Interviewer: A tryptophan on one of the target's loops stands out at this site. The target is a 2'-5' RNA ligase family protein from the TACK group, with this sequence: MYAVWLVPSTKDRKVLQKIISDLADKYKSPVFIPHITTYGLVDVSLGTLEDFICNSIQEIKSFDVYTNNLGYSDNIWKTLFINIQMNSDLKKIFQNLQKQLDSIFHYDYVPHVSLIYKKMKDQEKKSLSKNLQIPKKFHIDKIAIQEFSEDITNWNLVKEINF

Our first template, a helical minibinder, is: GEAERRARRQRLLDRLLRLVRVAEDRRRRDTGELGDSLAAEDLERIAEAFQQFQEESGIPGELTVQDQIDLIRDF

A model of the two together, with the target as the first chain:
Amino acid sequence: MYAVWLVPSTKDRKVLQKIISDLADKYKSPVFIPHITTYGLVDVSLGTLEDFICNSIQEIKSFDVYTNNLGYSDNIWKTLFINIQMNSDLKKIFQNLQKQLDSIFHYDYVPHVSLIYKKMKDQEKKSLSKNLQIPKKFHIDKIAIQEFSEDITNWNLVKEINF
Amino acid sequence: GEAERRARRQRLLDRLLRLVRVAEDRRRRDTGELGDSLAAEDLERIAEAFQQFQEESGIPGELTVQDQIDLIRDF
Repeated sequence: MYAVWLVPSTKDRKVLQKIISDLADKYKSPVFIPHITTYGLVDVSLGTLEDFICNSIQEIKSFDVYTNNLGYSDNIWKTLFINIQMNSDLKKIFQNLQKQLDSIFHYDYVPHVSLIYKKMKDQEKKSLSKNLQIPKKFHIDKIAIQEFSEDITNWNLVKEINF
Repeated sequence: GEAERRARRQRLLDRLLRLVRVAEDRRRRDTGELGDSLAAEDLERIAEAFQQFQEESGIPGELTVQDQIDLIRDF
């Protein structure tokens, strides 16, 4: 199965990657690429998904996103994450993907950047959510297809497209 | 070889996640967005697929059946 990810520009990716790597070192969790999931897991061929993505971004240029507060939960896939303010570019990309994918694979879009995947005590997650310094904005200039694997260290971007 | 084992594990994972997707779509149709419980028959199918996936992976992962449901809902 594949997910569709928005990926920050090289400069902003380095900032976010350092946060993710530092948390991974401290809590002994896997390292992964900073991303916003713009469409969740779908079971379609790679070629079909590439075509859908190209159709979805034709008139869209690279854009900035703004961060809100940190969130946390007991859901391991939302252990600790940056809430992202919805904007017209995020919404348009999702809606264009949704038109092609919703009848096959429904996705409820809440844009966020995960920082760690680890089963952790609530008090630790709460402390991180109050104290961790995060960027106020960052630039998105890539959309990618990620092949999902249970082993997060094997997460691979099988396709990247620049805006 | 290693590539063949990885491909087989990926196929089992994809089958598991497809079963979770079908169950989740049924839950949404039957209970709406307010209900969170999967049907018992769906949970049984998911549990069987999850066991097969864990056996092929060798060492059981730390992820549970609920973590797979959460993945489909919230990734």

How do they meet?

Designer: That tryptophan, Trp77, joins the target's Leu41 and Phe148 in a hydrophobic patch beneath the binder's third helix, while the first helix runs past the target's Met1. Every structure and binding change here is a computational prediction, not an observation.

Interviewer: How would you describe the impact of T64D/L71Y on binding?

Designer: Strongly negative, most likely. The binder's Leu71, in helix 3, sits against that patch, while its loop residue Thr64 only grazes the target's Lys119. The mutant has no reliable pose. Tyrosine may be too bulky or polar, though the aspartate could contribute.

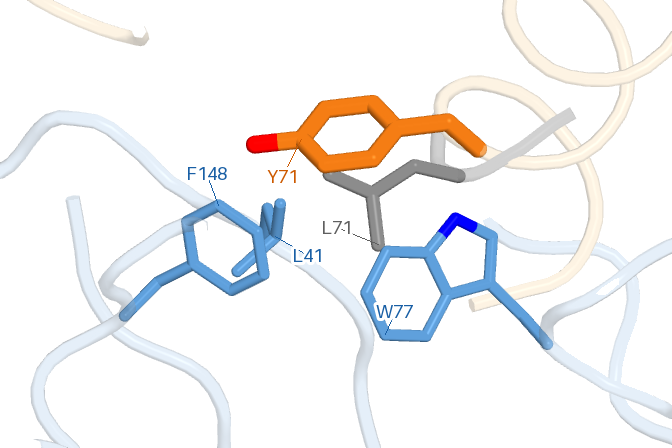
L71Y beside the target's Leu41, Trp77 and Phe148, with the old side chain gray, the new one orange and target residues blue. Here and below, any dashes link polar atoms that lie close in one sampled model; the text goes by what most predictions agree on, which may be fewer bonds.

Interviewer: Can I order E33V/L71E without worrying about losing binding?

Designer: No, predicted binding drops sharply, and the pose becomes uncertain. The binder's Glu33 is in a loop with no lasting target contact, so I suspect the cost of putting a charge at 71, against hydrophobic side chains.

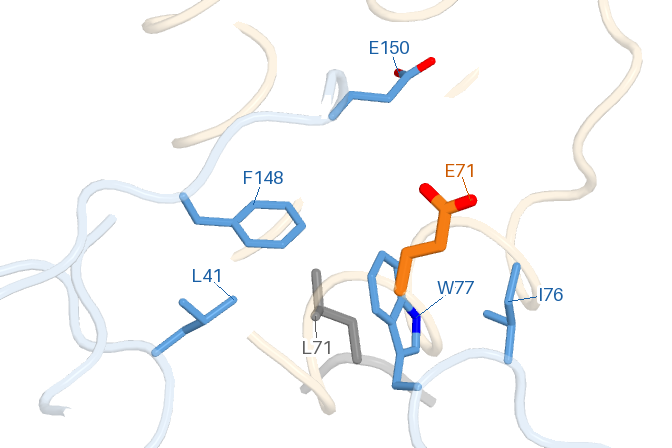
L71E, overlaid on the template's pose, near the target's Leu41, Trp77 and Phe148.

Interviewer: Does F53M/L71F sacrifice binding strength?

Designer: Yes, predicted strength falls. The binder's Phe53, in helix 2, rests on the target's Glu150, which methionine hardly reaches. Phe71 keeps leucine's partners and adds Trp155, but the binder's Ile72 and Phe75 lose the target's Leu41. The ring may crowd its neighbors.

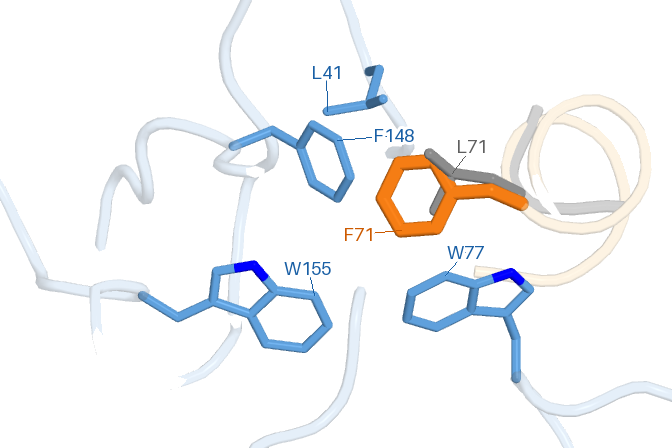
L71F with the target's Leu41, Trp77, Phe148 and Trp155.

Interviewer: How does Q10E/F75H compare with the template in affinity?

Designer: It is predicted to fall far short, with no dependable pose. The binder's Gln10, in helix 1, hydrogen-bonds to the backbone of the target's Phe148. Its terminal Phe75 nestles among the target's Ala3, Trp5, Leu41, Trp77, Phe148 and Trp155. Histidine may be too polar there, and glutamate lacks glutamine's hydrogen-bond donor.

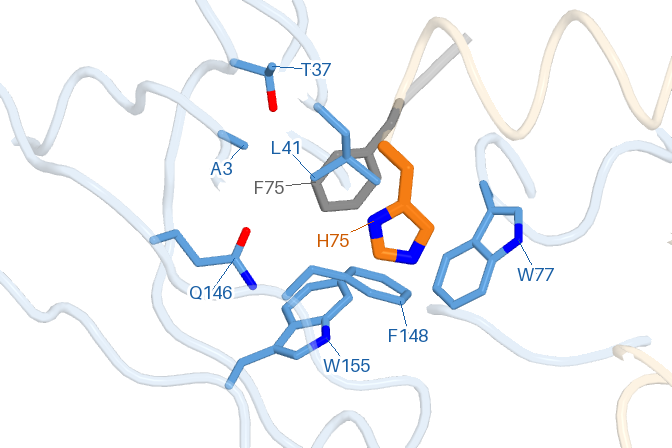
F75H among the target's Ala3, Leu41, Trp77, Phe148 and Trp155.

Interviewer: What impact does R18A/L63R have?

Designer: A very negative one, most likely. The binder's Arg18, in helix 1, forms a salt bridge with the target's Asp43, and its loop residue Leu63 covers Ile76 and Trp77. No convincing pose remains, plausibly because one change removes a charge pair and the other puts charge on a greasy surface.

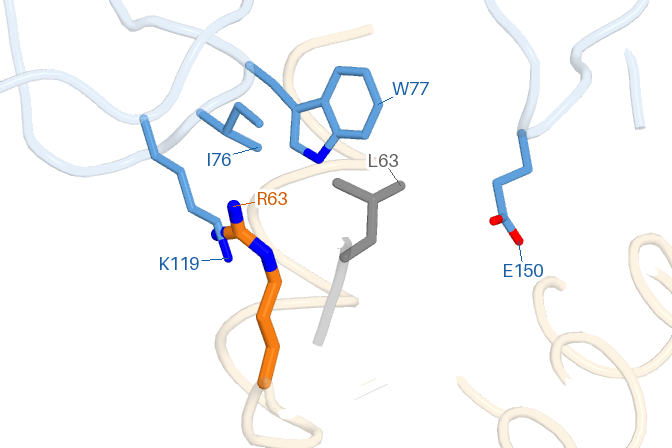
L63R, overlaid on the template's pose, near the target's Ile76, Trp77 and Lys119.

Interviewer: Can I order D14K and expect to keep binding?

Designer: Yes, predicted binding holds steady. In helix 1, Asp14 hydrogen-bonds to the backbone of the target's Met1, whereas lysine pairs with Asp43. The binder's Gln10 and Ile72 lose contacts too, so gains and losses may cancel. The template stays.

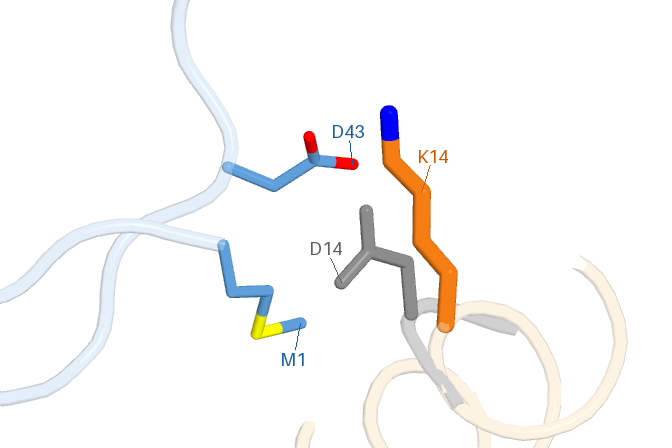
D14K with the target's Met1 and Asp43.

Interviewer: Does R21Q cost any strength?

Designer: No, predicted strength improves, and this becomes the template. Arg21, in helix 1, touches the target's Phe105 and hydrogen-bonds to the Leu41 backbone and to His106. Glutamine gives up His106, keeps the others and adds Met1. The binder's Arg18 also reaches Met1, and its Glu24 meets Phe105. A shorter, neutral side chain may let the helix settle closer.

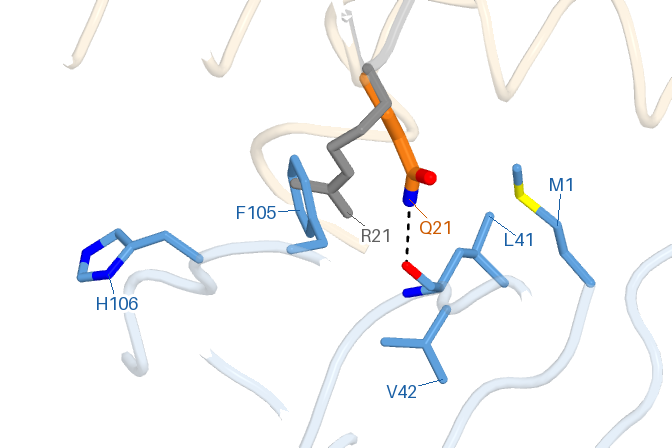
R21Q with the target's Met1, Leu41, Phe105 and His106.

Interviewer: How does L13R/L71M measure up against that template?

Designer: Far weaker in the prediction, without a trustworthy pose. The binder's Leu13, in helix 1, lies on the target's Phe148, Ser149 and Glu150, where arginine may disrupt packing. Methionine keeps 71 hydrophobic but is more flexible. Every mutant replacing Leu71 has lost ground, though always with a second change.

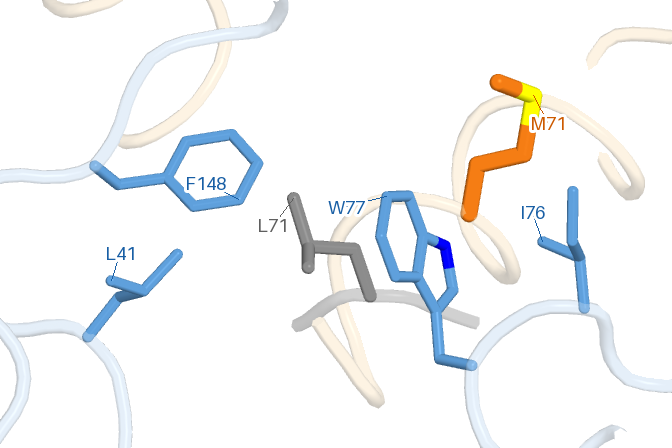
L71M, overlaid on the template's pose, near the target's Leu41, Trp77 and Phe148.

Interviewer: How would you describe the effect of R28Y/E62D?

Designer: Strongly negative, most likely. The binder's Arg28, in helix 1, leans on the target's His106, and the backbone of its loop residue Glu62 hydrogen-bonds to Lys119. Aspartate could in principle keep that bond, yet the pose is unresolved. The contacts don't reveal why.

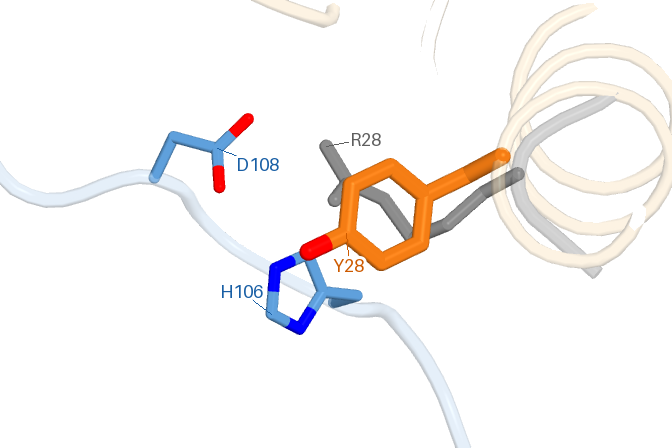
R28Y near the target's His106 and Asp108.

Interviewer: Can I order L63F/D74T without risking binding?

Designer: Yes, binding is expected to improve, and both changes enter the template. Phe63 covers the target's Ile76 and Trp77 as leucine does, perhaps more fully. In helix 3, Thr74 keeps aspartate's hydrogen bond to the target's Asn75. With no new partners, neither change can claim the credit.

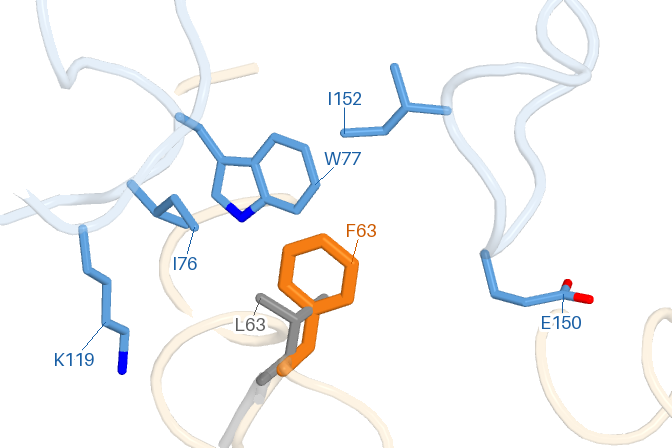
L63F with the target's Ile76, Trp77, Glu150 and Ile152.

Interviewer: Does I72Y/T74Y sacrifice strength?

Designer: Yes, a great deal, by prediction. Tyr72, in helix 3, still touches the target's Leu41 and Phe105, but Tyr74 merely rests on Asn75 without the hydrogen bond. The binder's Phe75 loses Trp77, and its Gln21 switches from the Leu41 backbone to that of Ile104. The added bulk seems to displace neighbors.

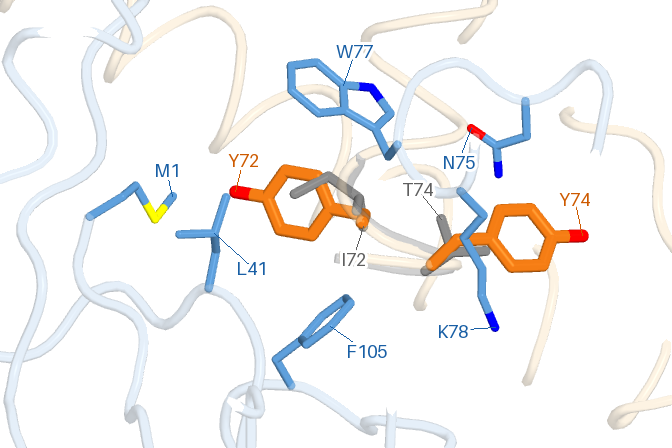
I72Y/T74Y with the target's Leu41, Asn75, Trp77 and Phe105.

Interviewer: Where does E24W/R28Q stand relative to the template?

Designer: Far below it in predicted affinity. In helix 1, Glu24 lies against the target's Phe105 and Arg28 against His106. Tryptophan finds no stable contact and glutamine only brushes His106, so this edge apparently loosens, even though the binder's Phe63 gains Ile152.

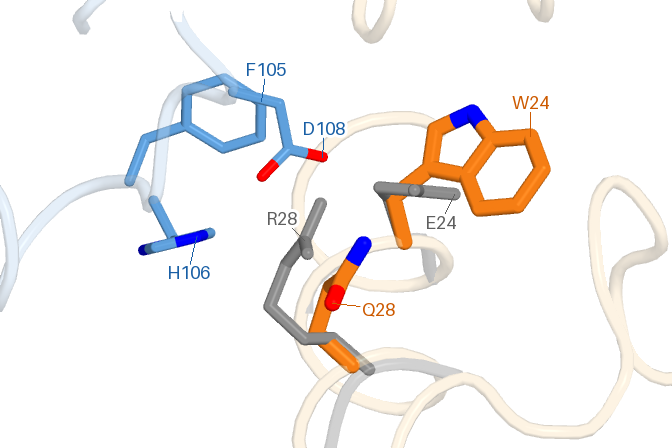
E24W/R28Q near the target's Phe105 and His106.

Interviewer: What is the impact of L17R/I72E?

Designer: Very negative, most likely, with no credible pose. The binder's Leu17, in helix 1, touches the target's Met1 and Phe148, while its Ile72 touches Leu41 and Phe105. Both changes bring charge to nonpolar partners, which probably costs water contacts for little return.

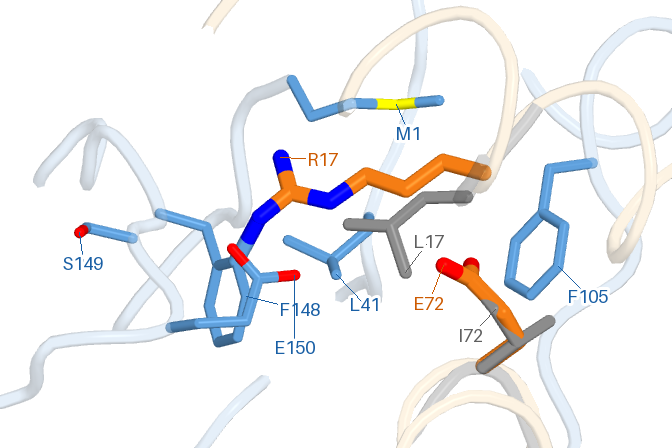
L17R/I72E near the target's Met1, Leu41, Phe105 and Phe148.

Interviewer: Can I order G61S/E62P without losing binding?

Designer: Yes, predicted binding improves, so the template takes both. Neither loop residue has a steady target contact beforehand. Now Ser61 hydrogen-bonds to the target's Glu150 and Pro62 skims it, while the binder's Phe63 lies against it and Gln68 adds a hydrogen bond. Replacing glycine and adding proline may stiffen the loop, and removing a negative charge may ease the approach.

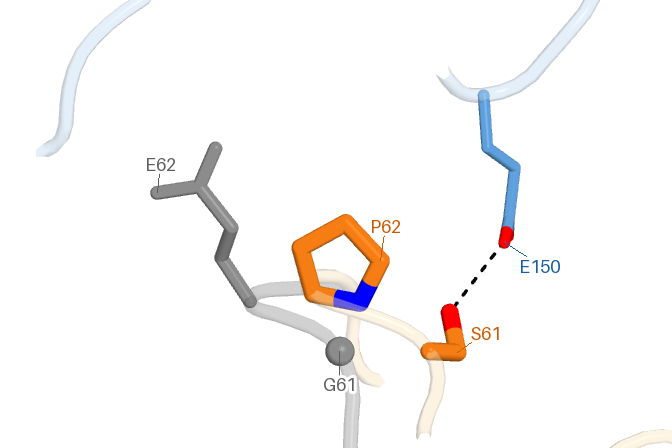
G61S/E62P beside the target's Glu150.

Interviewer: Does D14N give up strength?

Designer: No, predicted strength is about the same, and the template keeps aspartate. Asparagine preserves the hydrogen bond to the backbone of the target's Met1, though not the packing. Together with the lysine result, that suggests charge matters little here.

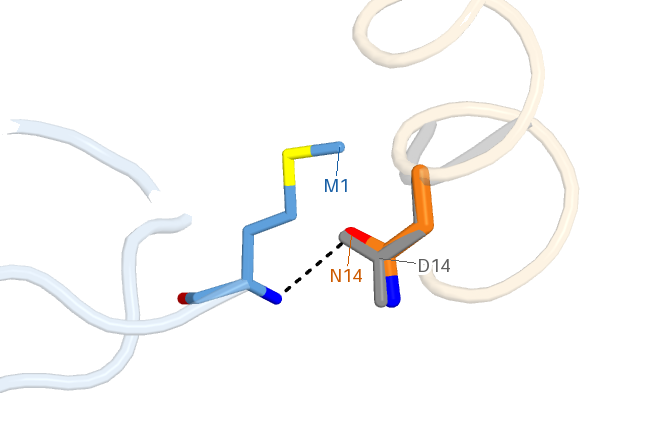
D14N beside the target's Met1.

Interviewer: How does L17Y/D70Y compare in affinity?

Designer: It is predicted to fall short. Tyr17 keeps the target's Met1 and Phe148, and Tyr70, in helix 3, touches Asn75 as aspartate does. But the binder's Gln10 and Leu13 lose Phe148, and its Arg18 stops packing against Asp43. The ring at 17 may push helix 1 outward.

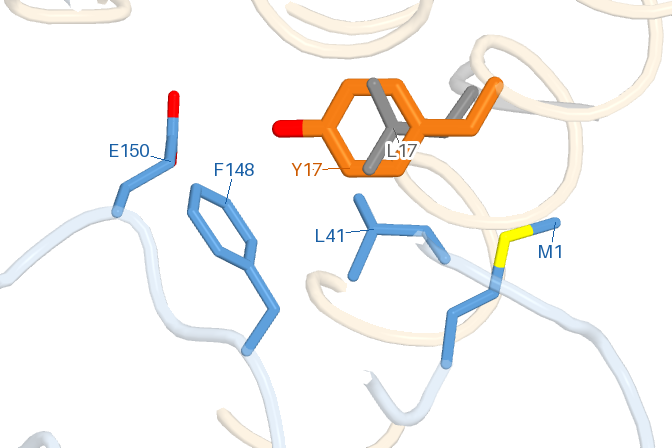
L17Y with the target's Met1, Leu41 and Phe148.

Interviewer: How would you describe the effect of Q21R/T74D?

Designer: Negative, most likely. Both restore starting residues. Arg21 retains the target's Phe105 but loses Met1 and the Leu41 backbone bond, while Asp74 holds Asn75 but drops threonine's contact with Lys78. The binder's Leu17 also loses Phe148, and its Ile72 loses Phe105. This fits the earlier preference for glutamine without settling threonine's worth.

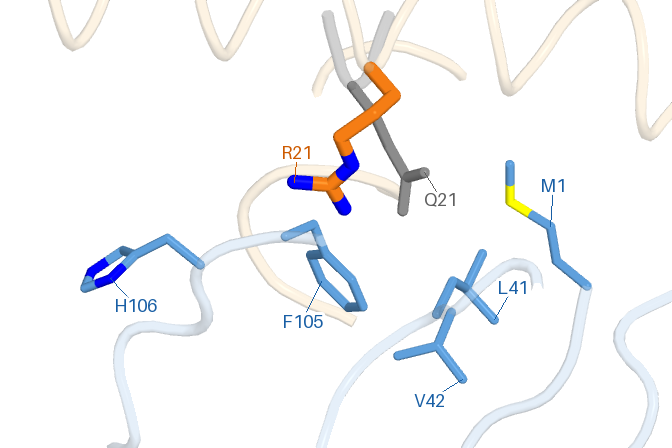
Q21R with the target's Met1, Leu41 and Phe105.

Interviewer: Can I order F63I without worrying about binding?

Designer: No, predicted binding drops steeply. Phenylalanine spans the target's Ile76, Trp77 and Glu150, but isoleucine reaches only Trp77, and the binder's Gln68 loses its bond to Glu150. With this change isolated, hydrophobicity alone looks insufficient. Reach and shape seem to matter.

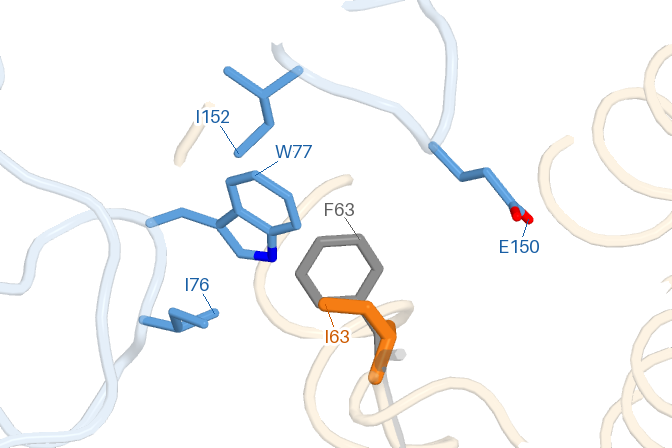
F63I with the target's Ile76, Trp77 and Glu150.

Interviewer: Does Q21R/I72V sacrifice strength?

Designer: Yes, predicted strength declines. Arg21 again loses the target's Met1 and Leu41, and the binder's Leu17 again loses Phe148. The shorter Val72 keeps Phe105 but misses Leu41. Since arginine is present too, valine's share is unclear.

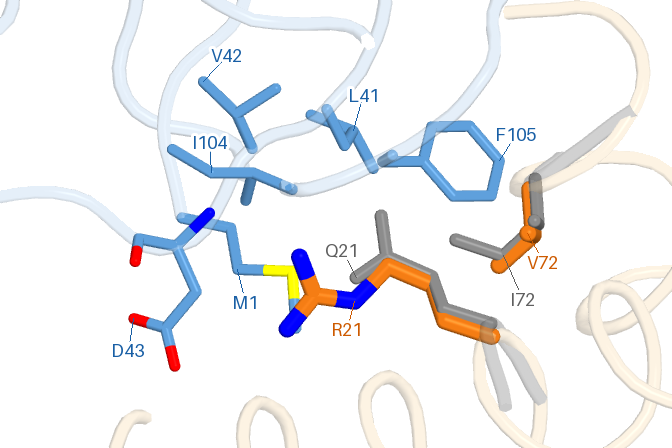
Q21R/I72V with the target's Met1, Leu41 and Phe105.

Interviewer: Which design comes out best overall?

Designer: The one carrying R21Q/G61S/E62P/L63F/D74T, predicted to bind far better than the start, with a confidently modelled interface: GEAERRARRQRLLDRLLRLVQVAEDRRRRDTGELGDSLAAEDLERIAEAFQQFQEESGIPSPFTVQDQIDLIRTF

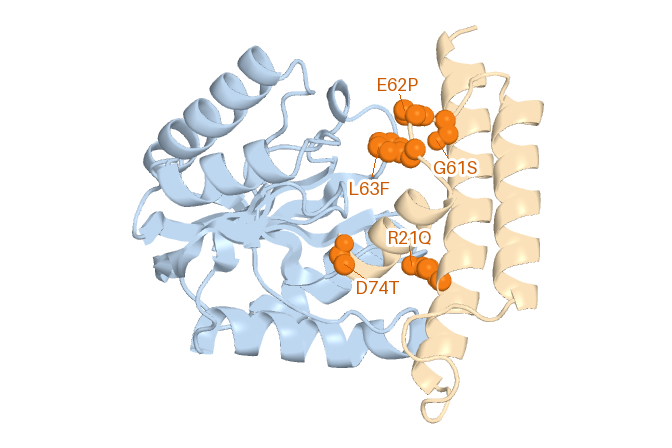
The final complex, with the target pale blue, the binder pale orange and side chains that differ from the start as orange spheres.

Interviewer: What does this target want from a binder?

Designer: The predictions favor well-fitted hydrophobic side chains around the target's Leu41, Trp77 and Phe148: leucine at binder positions 13, 17 and 71, isoleucine at 72, and phenylalanine at 63 and 75. Much of that evidence comes from paired changes.

Around this core, they favor Gln21 at the target's Leu41 backbone, a Ser61 and Pro62 loop that, with Gln68, engages Glu150, and a small hydrogen-bonding residue at 74 for Asn75. The best design also keeps Gln10, Arg18 and Arg28 facing the target's Phe148, Asp43 and His106. Position 14 tolerates different polar residues.

They disfavor charge in the hydrophobic core, arginine at 21, isoleucine at 63 and, less certainly, larger rings at 17, 71, 72 or 74, where a side chain can keep its own partners while its neighbors lose theirs.